# Minibinder design against a HicB-like antitoxin

A cysteine, the only one in the chain, lies on a strand of the target, a HicB-like antitoxin domain-containing protein from Candidatus Daviesbacteria. The binder set against it is a 94-residue miniprotein. All structures and binding effects described here are computed, not measured.

Target sequence: MGAAGKEVYATLLTIILNLSQKSHAVAKNLWYTNSMIKKKLLKYTVIYTEEPEEGFTVTVPSLPGCVTYGKNLKEAEKMAKEAIELYLESLKAHEETIPEGNKSFIGSVDLEFPYANA

Starting binder: MEITVEPIKTLSGNEVYAFYVDGVYVVDILARASEELVERMKERIEELAEESESPDEFYENIIEEFEKNRRAFASRAEKDGKKFVLVVRKRKAQ

Here is the predicted structure of the unmutated complex.
Amino acid sequence: MGAAGKEVYATLLTIILNLSQKSHAVAKNLWYTNSMIKKKLLKYTVIYTEEPEEGFTVTVPSLPGCVTYGKNLKEAEKMAKEAIELYLESLKAHEETIPEGNKSFIGSVDLEFPYANA
Amino acid sequence: MEITVEPIKTLSGNEVYAFYVDGVYVVDILARASEELVERMKERIEELAEESESPDEFYENIIEEFEKNRRAFASRAEKDGKKFVLVVRKRKAQ
Repeated sequence: MGAAGKEVYATLLTIILNLSQKSHAVAKNLWYTNSMIKKKLLKYTVIYTEEPEEGFTVTVPSLPGCVTYGKNLKEAEKMAKEAIELYLESLKAHEETIPEGNKSFIGSVDLEFPYANA
Repeated sequence: MEITVEPIKTLSGNEVYAFYVDGVYVVDILARASEELVERMKERIEELAEESESPDEFYENIIEEFEKNRRAFASRAEKDGKKFVLVVRKRKAQ
């Protein structure tokens, strides 16, 4: 257990202490970040445009340049969420304000229109 | 004028490619695509950067280019087994 053993023990203890401190720092940062950022439900209007060949192009009016694609509507919805998340992460990485998307709606108007007989 | 491409990880752990336009334009271009598609995108982005006279023009040209070619992107997403995602946004000058 000579001098070499003491050095190995001291090194291992230092590593253990650093890991413990890193774990606490990570936990504090996650907790602190949660408190500072505020968890918020974000809602963005998404437009699915059917493509002539197959599938849907996804665009997001409040997030210009957010574009993706899905082979069917179910996939397109999943891809929309992923593309929006990437957009927001890019905003966050550059310390830019996240646009609020919940102030815009896509609606429809039901209209009964007389047709002439064909 | 030079385009740099870097792989980066998102907070969700996904890997995407970031395209940087050195010194002239304030535009972020982030894509998830195959390496082959990324190289073709890089070449096209370089051409558009040389043709553009402002960050706003570059942004509009990029959007128009990739929207016009959505069929090719859909085909590549299927071919390579990767789901294609594109984000193009102007950065605010800070």

Each step makes replacements in the parent sequence, the best binder so far, and is compared with it. Replacements always refer to the binder. The starting design has no reliably modelled position on the target.

## The binder's strands and second helix

The first step, L30I+L86M, leaves predicted binding essentially unchanged. These replacements in strands 3 and 4 reshape hydrophobic side chains, but the complex remains uncertain and the parent sequence stays.

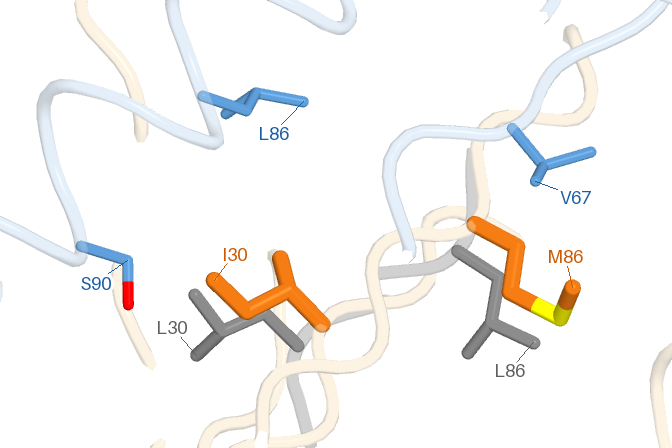
L30I+L86M near target V67, L86 and S90, with the old binder overlaid on the new pose, old side chains gray, new ones orange and target residues blue. In every panel, a dashed line is a polar contact in that particular model; the text counts only contacts that most of the models share.

With V16G+R89F, predicted affinity is lower. Strand 2 loses a side chain and strand 4 trades a charge for a ring. Glycine generally destabilizes strands, although no dependable pose exists to support that explanation.

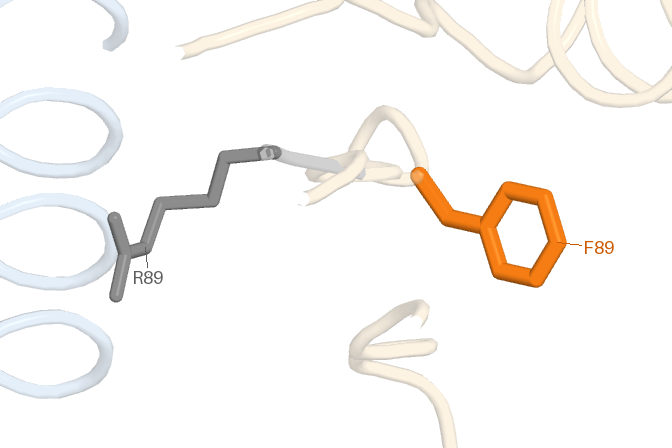
R89F in an overlay, with no target residue near enough to draw.

D28P+R89I reduces predicted binding. Proline removes a backbone hydrogen-bond donor from strand 3, and strand 4 loses a positive charge. The binder's placement is still unresolved.

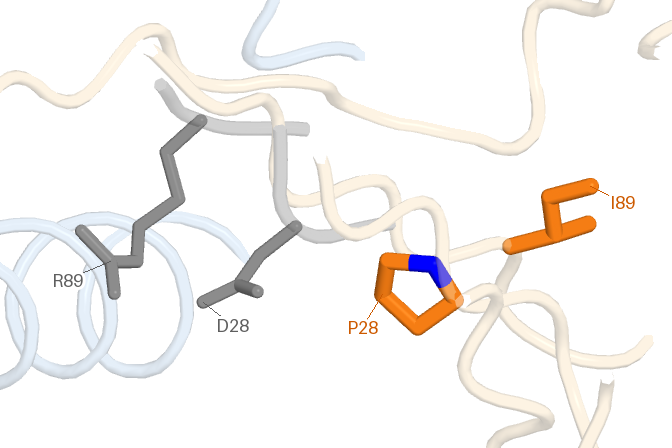
D28P+R89I in an overlay, with no target residue close by.

Predicted binding is weaker for R70K+R89Y. Helix 2 keeps its charge, while strand 4 gains an aromatic ring. Every variant lacking binder R89 has fared worse, but each carries another replacement and none docks convincingly.

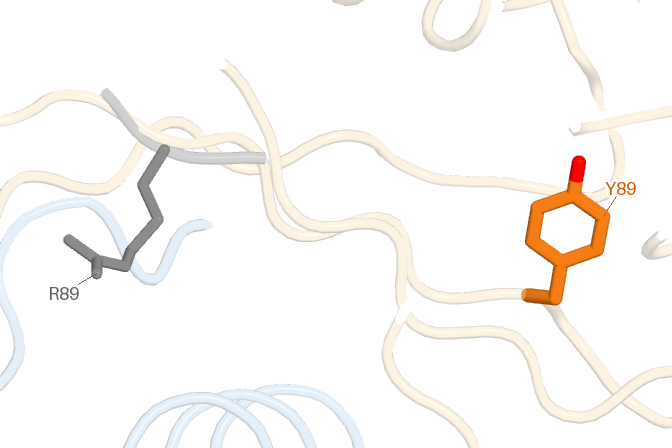
R89Y in an overlay, without nearby target residues.

Y59H+L86K lowers predicted affinity. A smaller ring enters helix 2 and a charge replaces a hydrophobic group in strand 4. There are no trustworthy contacts to explain the result.

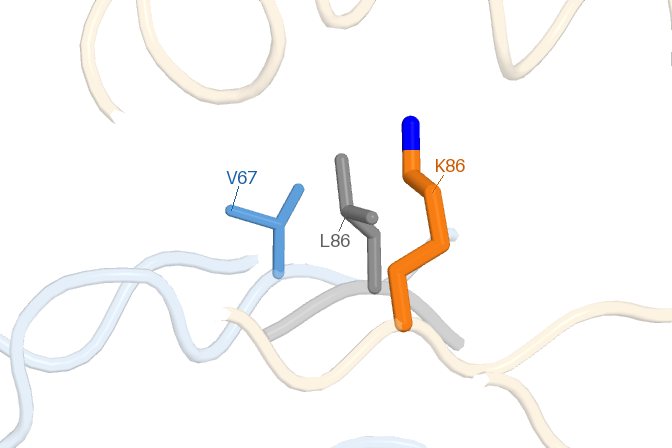
L86K beside target V67.

For I63E+V85Q, predicted binding is reduced. Both replacements make hydrophobic positions polar, in helix 2 and strand 4, which could disturb the fold or an interface. The uncertain model cannot distinguish these.

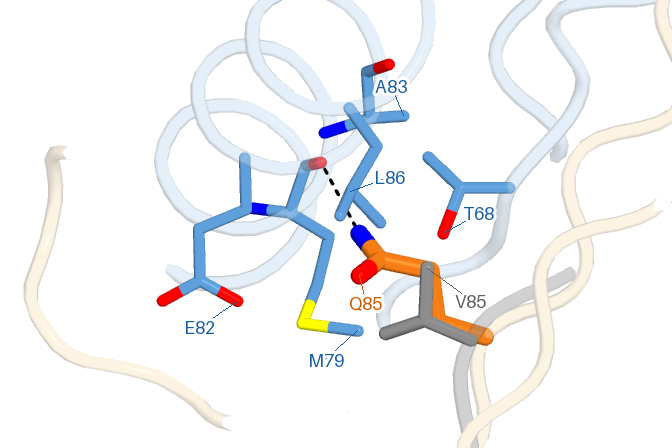
V85Q in an overlay with target T68, M79, E82, A83 and L86.

D28E+L30M makes no appreciable difference to predicted binding. Strand 3 receives a longer acid and a more flexible hydrophobic side chain, without settling the pose, and neither is retained.

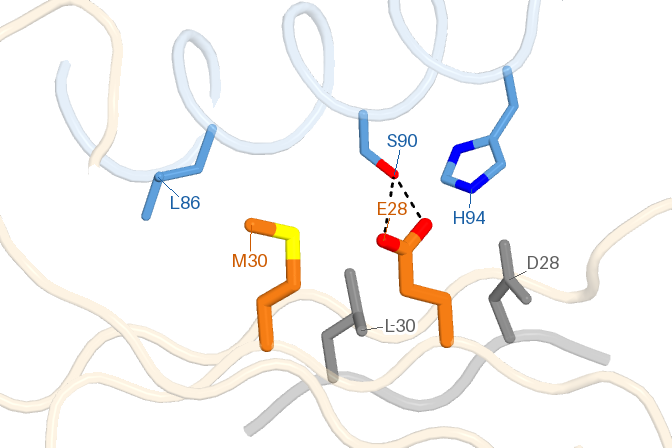
D28E+L30M near target L86, S90 and H94.

S12R+V88S gives weaker predicted binding. A loop gains a long, charged side chain and strand 4 loses a branched one suited to sheets. Again the docking is too doubtful to reveal a cause.

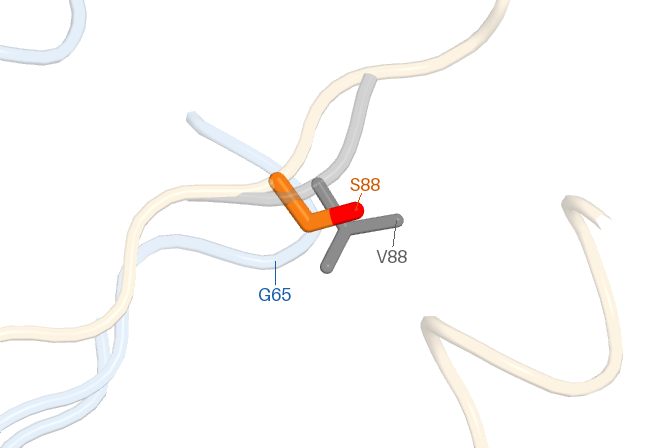
V88S in an overlay beside target G65.

Under R70Q+R71V, predicted affinity is lower. Helix 2 loses adjacent positive charges, which might matter against an acidic surface, though no credible contacts show this. The starting design remains the parent sequence.

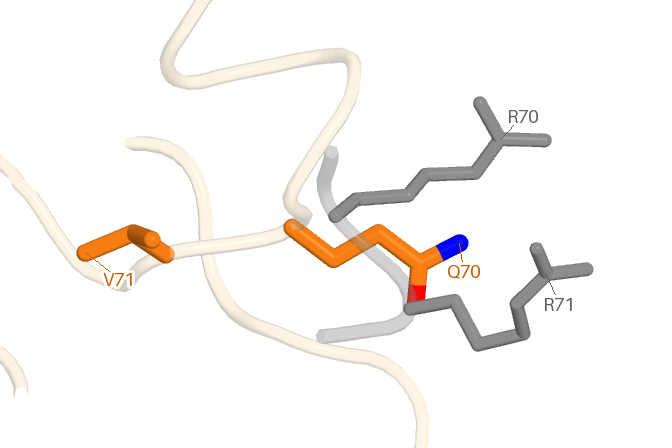
R70Q+R71V in an overlay, with no target residue in range.

## The target's strands and adjoining helix

D28E+A74Y improves predicted binding, and both replacements enter the parent sequence. A defined complex now appears. In helix 2, binder Y74 lies against target E51 and Y69 and hydrogen-bonds to target T57, using a ring and hydroxyl that alanine lacks. In strand 3, binder E28 hydrogen-bonds to target S90. Since D28E brought no gain alongside L30M, the tyrosine plausibly matters more, but it is never tested alone.

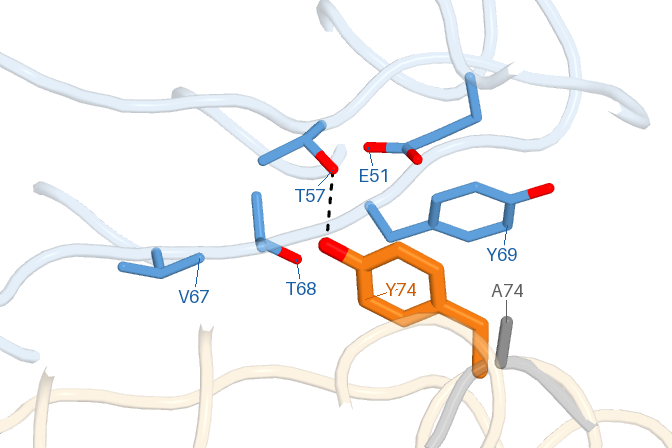
A74Y in an overlay with target E51, T57, V67, T68 and Y69.

Predicted binding is reduced by Y59F+V87M. In helix 2, binder Y59 only grazes target P64 and G65, and phenylalanine makes no persistent contact. In strand 4, methionine meets target Y87 as valine did. The pose shifts, however, parting binder F66 from target V67 and breaking the hydrogen bond from binder Y74 to target T57. These indirect losses may explain the decline.

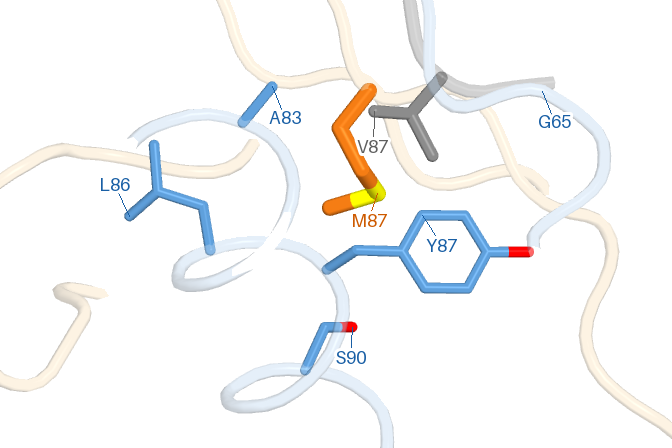
V87M among target G65, A83, L86, Y87 and S90.

T10Y+F84T yields lower predicted affinity. Threonine in strand 1 touches target L86, whereas tyrosine also reaches target E89, S90 and A93. Binder loop position 84 keeps its backbone hydrogen bond to target T68.

The binder moves as well. Its S12 and N14 gain hydrogen bonds to target E89 and its R70 meets target T57, but its L11 leaves target E89, and both its R70 and Y74 lose their packing on target E51. The added contacts apparently fail to compensate.

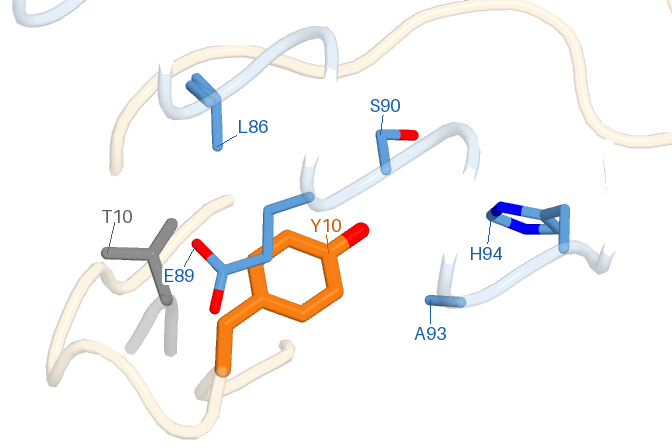
T10Y beside target L86, E89, S90, A93 and H94.

With F66Y+V85P, predicted binding is far weaker. In the parent sequence, F66 of helix 2 rests on target V67 and V85 of strand 4 on target A83; the variant has no reliable pose. Proline may distort the strand, or the added hydroxyl may suit a nonpolar contact poorly.

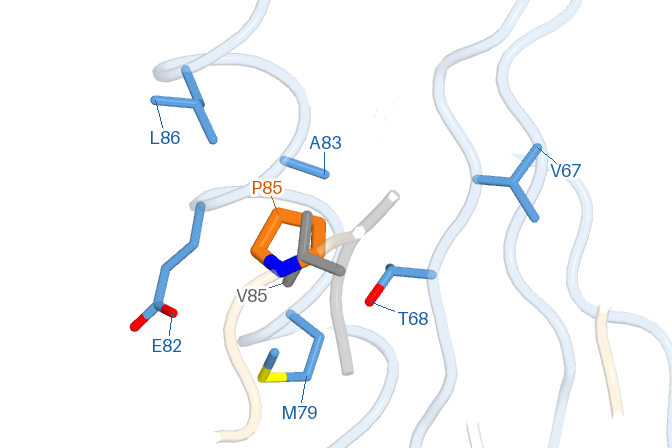
V85P near target V67, T68, M79, E82, A83 and L86.

V85I+V87I gives higher predicted affinity and is carried forward. Each strand 4 side chain grows by one carbon. Binder I85 keeps target A83 and adds M79 and E82, while binder I87 keeps target Y87 and adds L86. Isoleucine preserves valine's strand-friendly branching and probably fills the space against the target helix more completely, although the individual contributions are unknown.

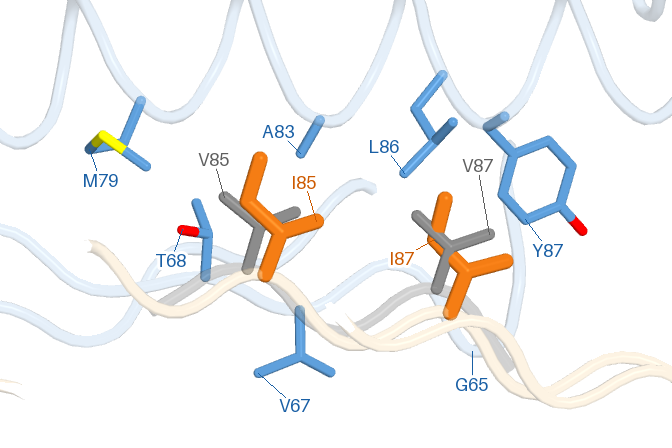
V85I+V87I in an overlay with target G65, V67, T68, M79, A83, L86 and Y87.

## The target's acidic loop and strand edge

Predicted binding is stronger with S75R+L86F, which becomes the parent sequence. Serine in helix 2 has no lasting target contact, but arginine forms a salt bridge with E53 in the target's acidic loop. In strand 4, binder F86 retains leucine's main-chain hydrogen bond to target V67.

Nearby, binder F84 now packs against target V67 and Y69, and binder I87 reaches target C66, while binder I85 loses target A83. Both charge pairing and adjusted packing could contribute.

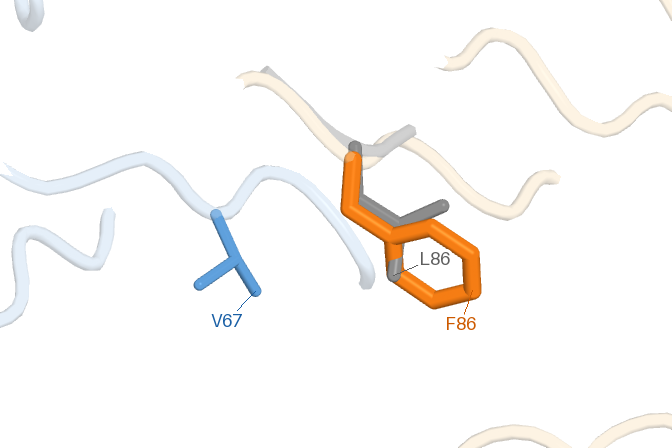
L86F beside target V67.

L30I+E78R results in reduced predicted binding. Unlike the glutamate it replaces in helix 2, binder R78 engages the target, forming a salt bridge with E53, lying against E54 and Y69, and hydrogen-bonding to Y69. Binder A77 also meets target Y69, and binder I85 regains target A83.

In strand 3, however, isoleucine loses leucine's contact with target L86. Salt bridges from binder R32 to target E82 and binder K83 to target E75 disappear, as does binder F84's packing on target V67. The gains near the loop seem outweighed, though neither replacement can be blamed alone.

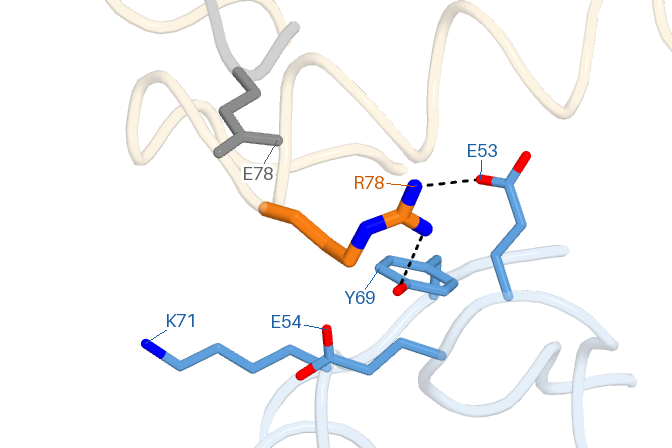
E78R in an overlay with target E53, E54, Y69 and K71.

For S12W+F84E, predicted affinity is far lower. Both positions lie in binder loops. S12 hydrogen-bonds to target E82, while F84 covers target V67, T68 and Y69 and bonds to T68 through its backbone. After replacement, no dependable pose remains. Tryptophan may crowd a small polar site, and glutamate is probably a poor substitute for a packed ring.

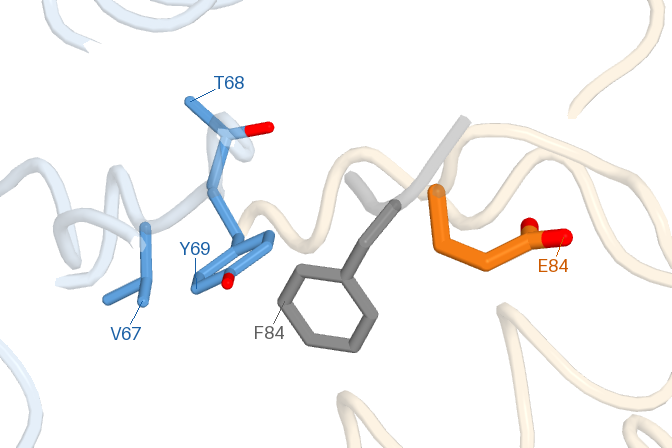
F84E near target V67, T68 and Y69.

## The interface as a whole

The best design carries D28E+A74Y+S75R+V85I+L86F+V87I. Its predicted binding is far stronger than that of the starting design, and its interface is modelled with confidence.

Final binder: MEITVEPIKTLSGNEVYAFYVDGVYVVEILARASEELVERMKERIEELAEESESPDEFYENIIEEFEKNRRAFYRRAEKDGKKFIFIVRKRKAQ

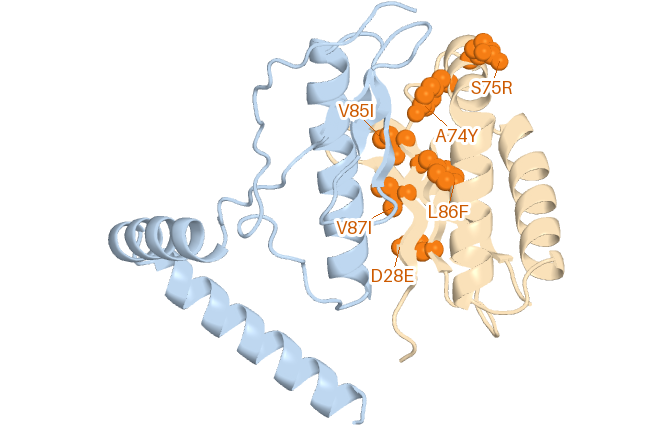
The final complex, with target pale blue, binder pale orange and side chains that differ from the start as orange spheres.

The predictions favor a binder strand that pairs with the target's backbone, here through binder F86 to target V67 and binder V88 to target G65. Branched hydrophobic side chains at binder 85 and 87 suit the target helix around M79, L86 and Y87, with binder L30 also covering target L86. Aromatic rings at binder 66, 74 and 84 cover the target's strands, and the hydroxyl of binder Y74 reaches target T57.

Around this core, the models favor positive charges facing the target's glutamates: binder R70 with E51, R71 and R75 with E53, K83 with E75, R32 with E82, and R89 with E96. Binder S12 and N14 hydrogen-bond to target E82, and binder E28 to target S90.

Because replacements come in pairs, the cautions are tentative. The predictions discourage proline or polar side chains in the hydrophobic stretch of strand 4, removal of binder R89 or the ring at binder 84, and larger side chains whose new contacts come at the expense of existing ones.